The target was a beta-lactamase from Campylobacteraceae, or possibly one domain of it. Its site consisted of several helices and nearby loops, with a mix of hydrophobic and charged side chains.

The target sequence: MKKITKILVFSIPIFFLGCTAQNQGVKPSATTQSGKQDSQIVQKATTNLAQICDGLSIADCAYKGDKFYNQGDFRSAIYAYDTNCARQDVNSCLKMAKMFEKGEGVSVSKAAALDIYERACYSGNTPSCKDMQRLQK

The starting binder, a nanobody: QVQLQESGGGLVQAGGSLRLSCAASGTTSTIILTGWYRQAPGKEREFVATIEDDGSTDYADSVKGRFTISRDNAKNTVYLQMNSLKPEDTAVYYCAVAALLFGTKEYWGQGTQVTVSS

The two are predicted to dock like this:
Amino acid sequence: MKKITKILVFSIPIFFLGCTAQNQGVKPSATTQSGKQDSQIVQKATTNLAQICDGLSIADCAYKGDKFYNQGDFRSAIYAYDTNCARQDVNSCLKMAKMFEKGEGVSVSKAAALDIYERACYSGNTPSCKDMQRLQK
Amino acid sequence: QVQLQESGGGLVQAGGSLRLSCAASGTTSTIILTGWYRQAPGKEREFVATIEDDGSTDYADSVKGRFTISRDNAKNTVYLQMNSLKPEDTAVYYCAVAALLFGTKEYWGQGTQVTVSS
């Protein structure tokens, strides 16, 4: 059962194109399911936080994350930065890395911070190379 | 990437106790929440208990006072102590985690069977 459910909602149910098309033999369970609808652990942990940047640009999500951070709501901040980091916003990734080092919104994790700094360093962010080396010692 | 391994299931008489274990490996330092879920035959999976990385816990009403979730960070293991077991608790119990880094991700174990005989 639990294997069901990473079947994501596809962005285009172009069913309104008017083809009563065939679709046959295919398991339509994908159409009745969105990955988030079946993800009980994520919904429980992240109900409002998984939606924190829904529909926001990288810039607007970063602004929202910064606002939460400055208010001391580190849990909301790190979810916003993580959403942006998944969209390759390096600045948000680096803010997450520092939050993992300090235990802001998450437990302290040098390993998570190191992973971020390594990826940023190898992508050309020179300051991250120093942070990477510092955590490797 | 996180891998989870449940253990501790088995057959027990009503009124008895079991302790389930969920051992995590891989990038476990990004885990922010661990939970136990269960699925009885013919039923949908249901929430049992969660523990957050700050130690906060939550329980389904049907298990409050009987089940306790706890964590041993040194072993990267979360436990579910199940006391005063009832036949209604019979199910496959699954451990799951929510983890950060490059988007929130969900990882599940394979499940362990708990059978409570009346």
């Amino acid at each position: 059962m639990k294997k069901i459910t990473k079947i994501l909602v596809f962005s285009i149910p172009i069913f309104f194109l008017g083809c009563t098309a065939q679709n046959q033999g295919v398991k339509p369970s994908a159409t009745t399911q969105s990955g988030k609808q079946d993800s009980q652990i994520v919904q429980k942990a992240t109900t409002n936080l998984a939606q924190i940047c829904d529909g926001l640009s990288i810039a607007d999500c970063a602004y929202k994350g910064d606002k939460f951070y400055n208010q001391g709501d580190f849990r909301s901040a790190i979810y916003a930065y993580d959403t942006n980091c998944a969209r390759q916003d390096v600045n948000s990734c680096l803010k997450m890395a520092k939050m993992f080092e300090k235990g802001e919104g998450v437990s302290v994790s040098k390993a998570a911070a190191l992973d971020i700094y390594e990826r940023a360093c190898y992508s050309g962010n020179t300051p991250s190379c120093k942070d990477m080396q510092r955590l490797q010692k | 990437q996180v891998q989870l391994q449940e253990s501790g299931g088995g057959l027990v008489q009503a009124g008895g106790s079991l302790r389930l274990s969920c051992a995590a490996s891989g990038t476990t330092s990004t885990i922010i929440l661990t939970g136990w879920y269960r699925q009885a035959p013919g039923k949908e999976r249901e929430f049992v208990a969660t523990i957050e990385d700050d130690g906060s816990t939550d329980y389904a009403d049907s298990v409050k006072g009987r089940f306790t979730i706890s964590r041993d960070n040194a072993k990267n293991t979360v436990y579910l102590q199940m006391n005063s077991l009832k036949p209604e608790d019979t199910a496959v119990y699954y451990c799951a985690v929510a983890a950060l880094l490059f988007g929130t991700k969900e990882y599940w174990g394979q499940g362990t069977q708990v059978t409570v005989s009346s």

Residues are numbered sequentially along each chain, without an antibody numbering scheme. Every structure and binding effect here came from a model, so experiments might tell a different story.

At the start, the binder's CDR3 loop lay against the target's I78, Y79 and D82 and reached across to D115, I116 and R119. In CDR2, E52 and D53 formed salt bridges with the target's R75. Each round changed the best design so far and was compared with it.

## Round 1: A98R

The binder's A98, in CDR3, only grazed the target's I41. With arginine there, the design was predicted to bind better, and the change was kept. The pose shifted, and R98 hydrogen-bonded to the target's S39 and Q43 while packing against I41 and Y79. A long side chain with a polar tip probably reached partners that alanine could not.

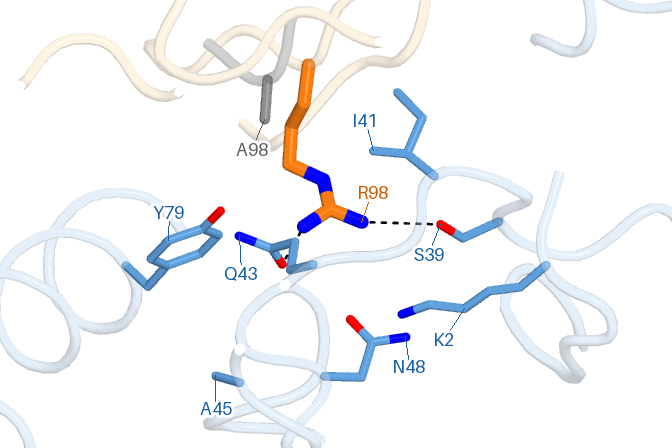
A98R near the target's S39, I41, Q43 and Y79, with the old side chain in gray, the new one in orange and target residues in blue. The close-ups each come from a single predicted structure, whose polar contacts are dashed; a bond that most other predictions lack is treated as absent in the text.

## Round 2: S29D/L33P/F102L

In CDR1, S29 brushed the target's S109, A111 and A112, and L33 packed against I41 and Q43. In CDR3, F102 rested on the target's C85 and R119, with its backbone hydrogen-bonded to D82. This variant was predicted to bind far worse. No reliable pose emerged, so there were no new contacts to interpret, and no single change could be blamed.

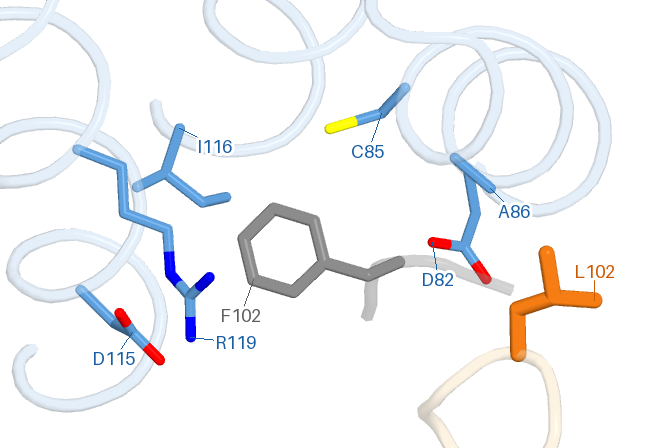
F102L overlaid on the earlier pose, beside the target's D82, C85 and R119.

## Round 3: I32V

I32, in CDR1, packed against the target's R75 and Y79. Trimming it to valine gave a design predicted to bind better, which became the best so far. V32 itself made only glancing contact with the target's R75, Y79 and V106, but the binder's F102 now also lay against D115 and I116. The smaller residue may have let the binder settle differently.

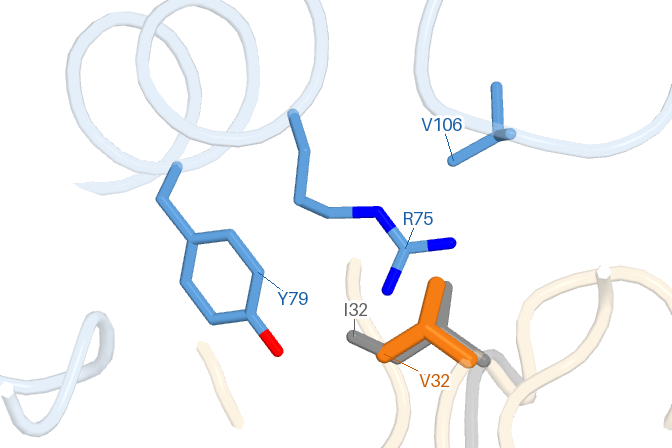
I32V beside the target's R75, Y79 and V106.

## Round 4: R98M

By now the binder's R98 hydrogen-bonded to the target's N48, Y79 and I41 backbone, and packed against I41 and Y79. Methionine was predicted to bind worse. In a shifted pose, it just skimmed the target's T5 and Y79. It offered length without a strongly polar tip, so the lost hydrogen bonds were a likely cause.

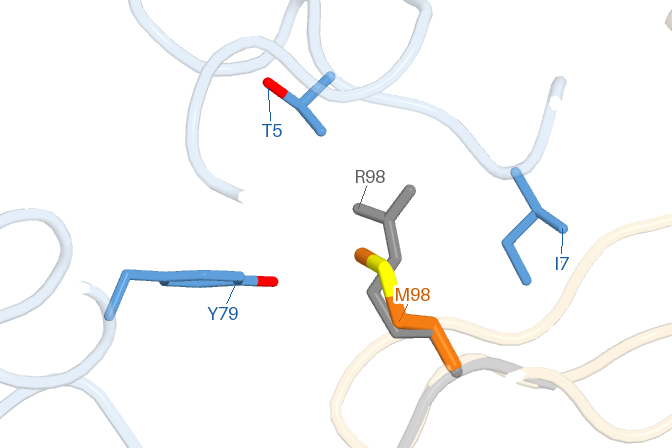
R98M near the target's T5, I7 and Y79, with the old binder overlaid on the new pose.

## Round 5: L100R

L100, in CDR3, nestled against the target's I78, Y79 and D82. The arginine variant was predicted to bind far worse, and the model could not place it with confidence. Although the target's acidic D82 was nearby, a long, charged side chain probably suited this largely hydrophobic spot poorly.

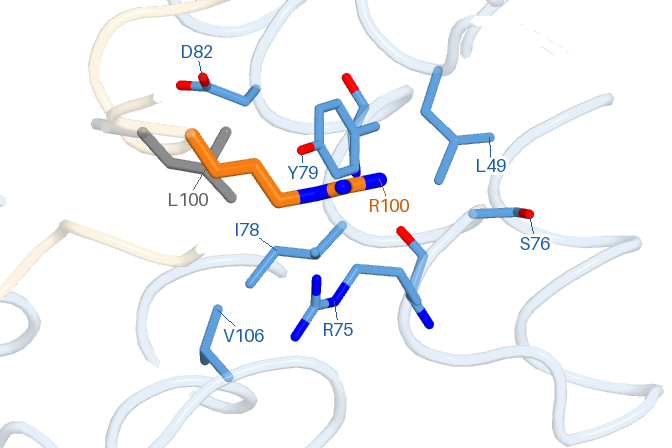
L100R overlaid on the earlier pose, among the target's R75, I78, Y79 and D82.

## Round 6: L100Y

The same leucine, lying against the target's I78, Y79 and D82, became tyrosine. This design, too, was predicted to bind far worse and had no dependable pose. Arginine and tyrosine are both larger and more polar than leucine, which suggested a snug site preferring a compact hydrophobic residue.

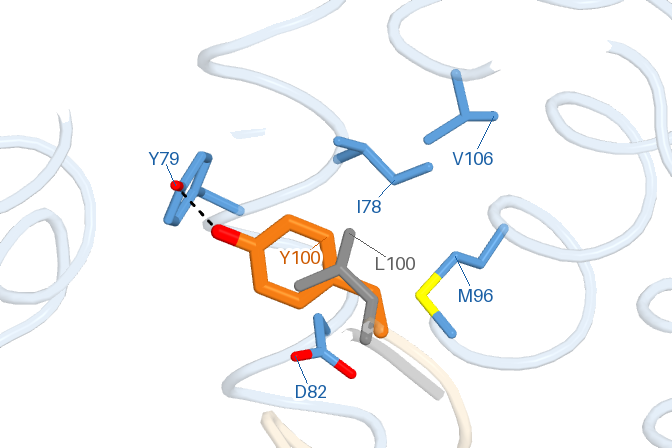
L100Y near the target's I78, Y79, D82 and M96.

## Round 7: A96M

A96, at the base of CDR3, packed against the target's I41. With methionine, the nanobody was predicted to bind worse. The pose moved, and M96 found no lasting contact with the target. The added bulk may have disturbed the loop's base, though the contacts did not establish that.

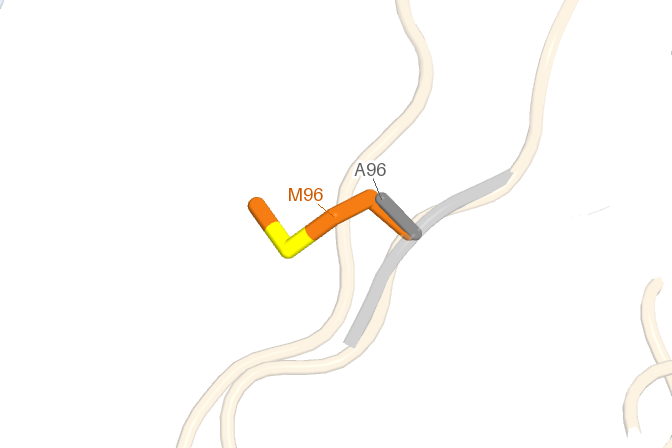
A96M with the old binder overlaid on the new pose, and no target residue close enough to draw.

## Round 8: R98F

Phenylalanine replaced the binder's R98, which had hydrogen-bonded to the target's I41 backbone, N48 and Y79. The result was predicted to bind worse. F98 packed against the target's V42 and T46 but made no hydrogen bonds. As with methionine, hydrophobic contact apparently could not replace polar interactions.

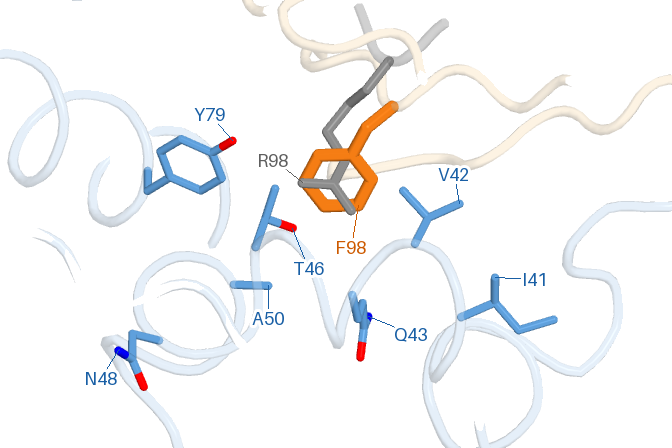
R98F among the target's I41, V42, T46, N48 and Y79.

## Round 9: L101F

L101, in CDR3, packed against the target's A112 and I116, and its backbone hydrogen-bonded to D82. Enlarging it to phenylalanine produced a variant predicted to bind worse. The ring lay against the target's D115 and R119 instead, and the bond to D82 disappeared. It was probably too bulky for leucine's place.

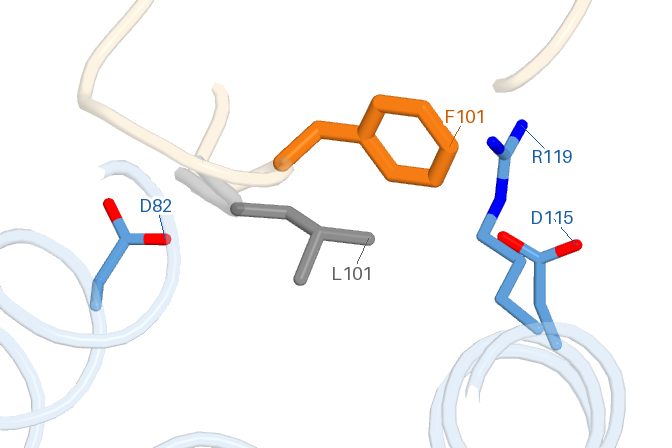
L101F near the target's D82, D115 and R119, with the old binder overlaid on the new pose.

## Round 10: F102V

The binder's F102 spanned the target's C85, D115, I116 and R119, with a backbone hydrogen bond to D82. Valine was predicted to bind far worse. It retained only the contact with C85, and the binder's neighboring L101 lost its hold on D82, A112 and I116. The large ring seemed to help seat this whole stretch of CDR3.

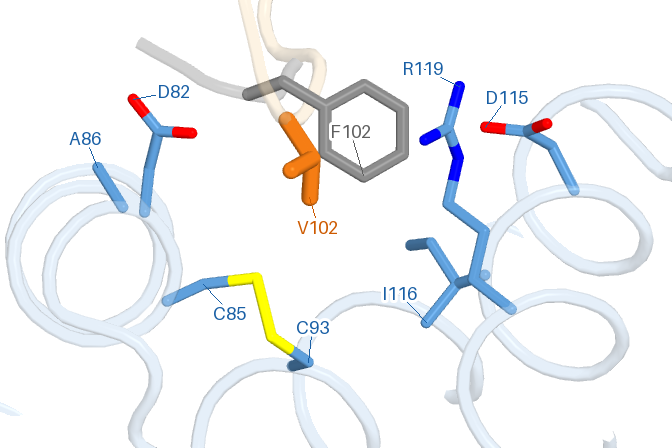
F102V beside the target's D82, C85, D115, I116 and R119.

## Round 11: T30I/V32I/R98G

In CDR1, T30 packed against the target's F100, and V32 lightly met R75, Y79 and V106. The binder's R98 still bonded to the target's I41 backbone, N48 and Y79. Together, the changes gave a design predicted to bind far worse. I30 scarcely reached the target's A112, I32 packed against Y79, and G98 had no stable contact. Losing the polar side chain and restoring isoleucine at 32 both plausibly hurt, given earlier rounds, but their shares were unknown.

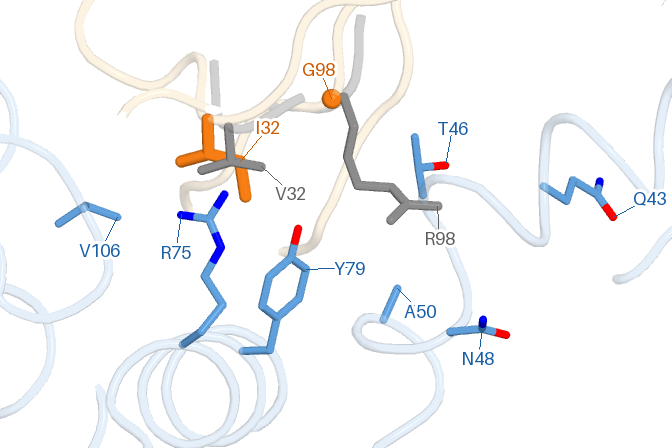
R98G and V32I near the target's N48, R75, Y79 and V106.

## Round 12: T30V/R98E/F102Y

The binder's T30 lay against the target's F100, R98 bonded to the I41 backbone, N48 and Y79, and F102 covered C85, D115, I116 and R119. This combination was predicted to bind better, and all three changes were carried forward.

V30 stayed against the target's F100, while E98 hydrogen-bonded to T47 and Y79. Y102 preserved the ring's contacts and added hydrogen bonds to the target's D115 and R119, charged partners well suited to a hydroxyl. No change could be credited alone. Still, the tolerated charge reversal suggested that hydrogen bonding mattered more at binder position 98 than positive charge.

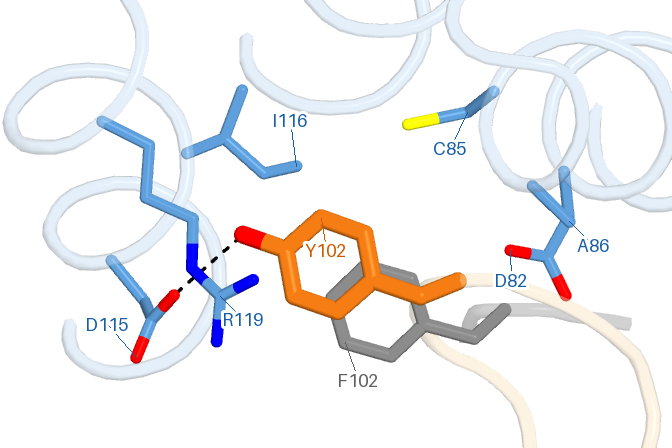
F102Y beside the target's D82, C85, D115, I116 and R119.

## Round 13: G103Q

The backbone of G103, in CDR3, hydrogen-bonded to the target's D82. With glutamine, the design was predicted to bind far worse. It adopted a different pose, with Q103 only brushing the target's D82 and A86. The close backbone approach probably left little room for a long side chain.

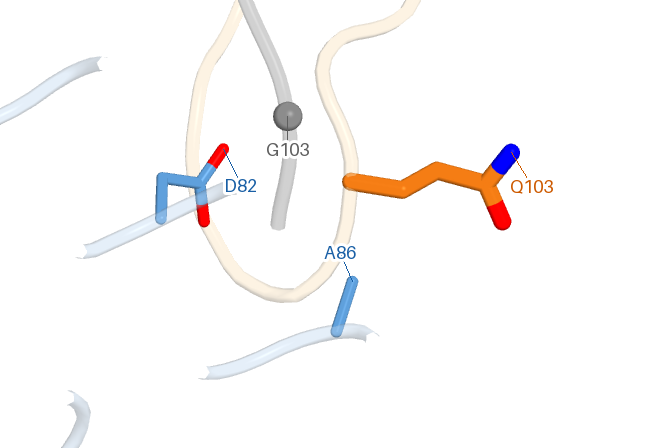
G103Q near the target's D82 and A86.

## Round 14: V32M/D53R/G103A

The binder's V32 packed against the target's R75 and bonded to it through its backbone. D53 formed a salt bridge with that arginine and a hydrogen bond to the S107 backbone, while G103 bonded to D82. The variant was predicted to bind far worse.

M32 lay against the target's Y79 and V106, R53 against V106 and S107, and A103 kept the bond to D82. Replacing a salt bridge with a positive charge near the target's R75 was a plausible cause, though it was not tested separately.

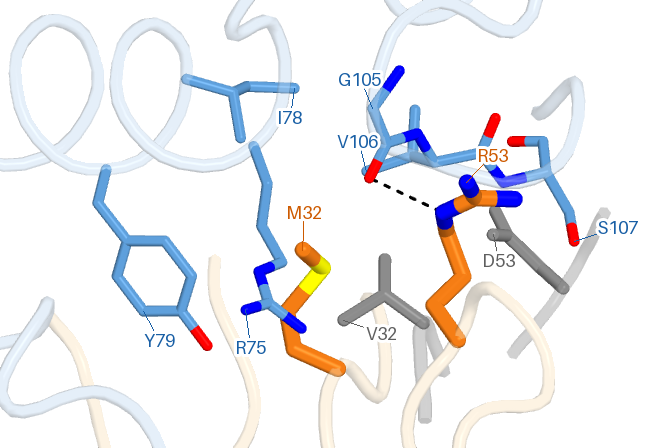
V32M and D53R near the target's R75, Y79, V106 and S107.

## Round 15: T104P

T104, in CDR3, packed against the target's A50. The proline variant was predicted to bind better and became the best design so far. P104 kept that contact and added the target's Y79 and D82. Its ring probably filled the space more fully, and may also have stiffened the loop.

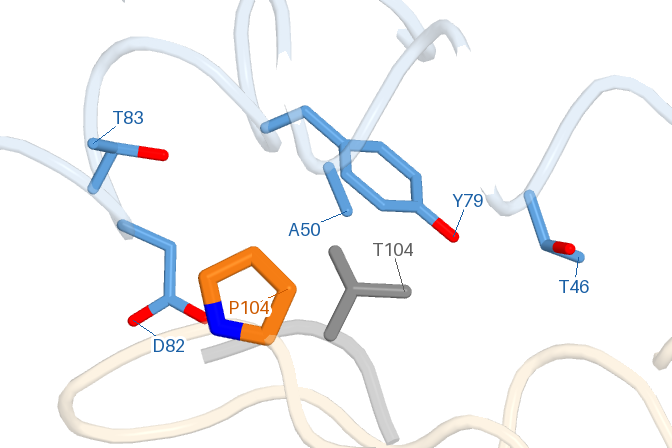
T104P among the target's A50, Y79 and D82.

## Round 16: L33T/Y102L/P104V

The binder's L33 no longer had a steady target contact. Y102 covered the target's C85, D115, I116 and R119, and P104 packed against A50, Y79 and D82. This design was predicted to bind worse. T33 grazed the target's R75, L102 only skimmed D82, A86 and R119, and V104 kept A50 and Y79 but lost D82. The weakened contacts at binder position 102 echoed round 10, although any of the changes could have contributed.

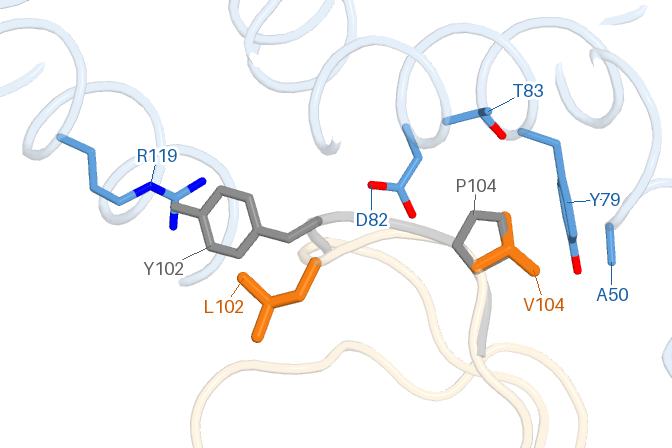
Y102L and P104V near the target's A50, Y79, D82 and R119, with the old binder overlaid on the new pose.

## What the target wants

The best design overall came from round 15 and carried T30V/I32V/A98E/F102Y/T104P relative to the start. It was predicted to bind far better than the starting nanobody, with a confidently modelled interface.

Its sequence: QVQLQESGGGLVQAGGSLRLSCAASGTTSVIVLTGWYRQAPGKEREFVATIEDDGSTDYADSVKGRFTISRDNAKNTVYLQMNSLKPEDTAVYYCAVEALLYGPKEYWGQGTQVTVSS

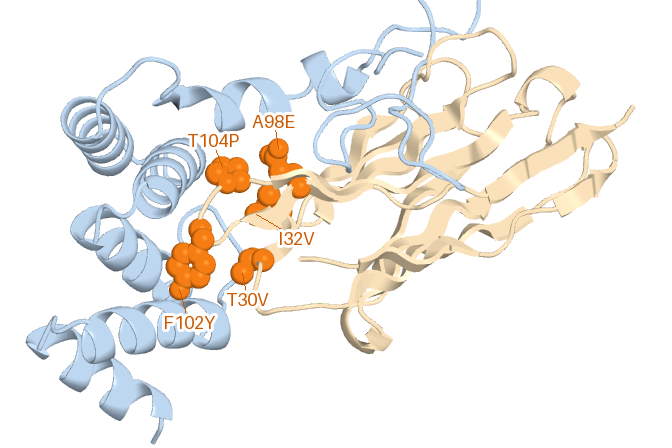
The final complex, with the target in pale blue, the binder in pale orange and side chains that differ from the start as orange spheres.

The predictions favored an interface carried by CDR3, with the backbone of binder residues 101 to 103 hydrogen-bonded to the target's D82. They favored leucine at 100 against the target's I78 and Y79, and leucine at 101 against A112 and I116. Binder position 102 did best with an aromatic ring across C85, D115, I116 and R119, followed by glycine at 103 and proline at 104.

Around that core, the predictions favored a hydrogen-bonding side chain at binder position 98, near the target's Y79, and valine at 32. The best design also had V30 against the target's F100 and kept the acidic E52 and D53 facing R75.

The changes to avoid, by these predictions, were bulkier residues at binder positions 96, 100, 101 and 103, hydrophobic replacements for the polar residue at 98, and loss of the ring at 102. A positive charge at 53 also looked unfavorable, though it was tried only in combination.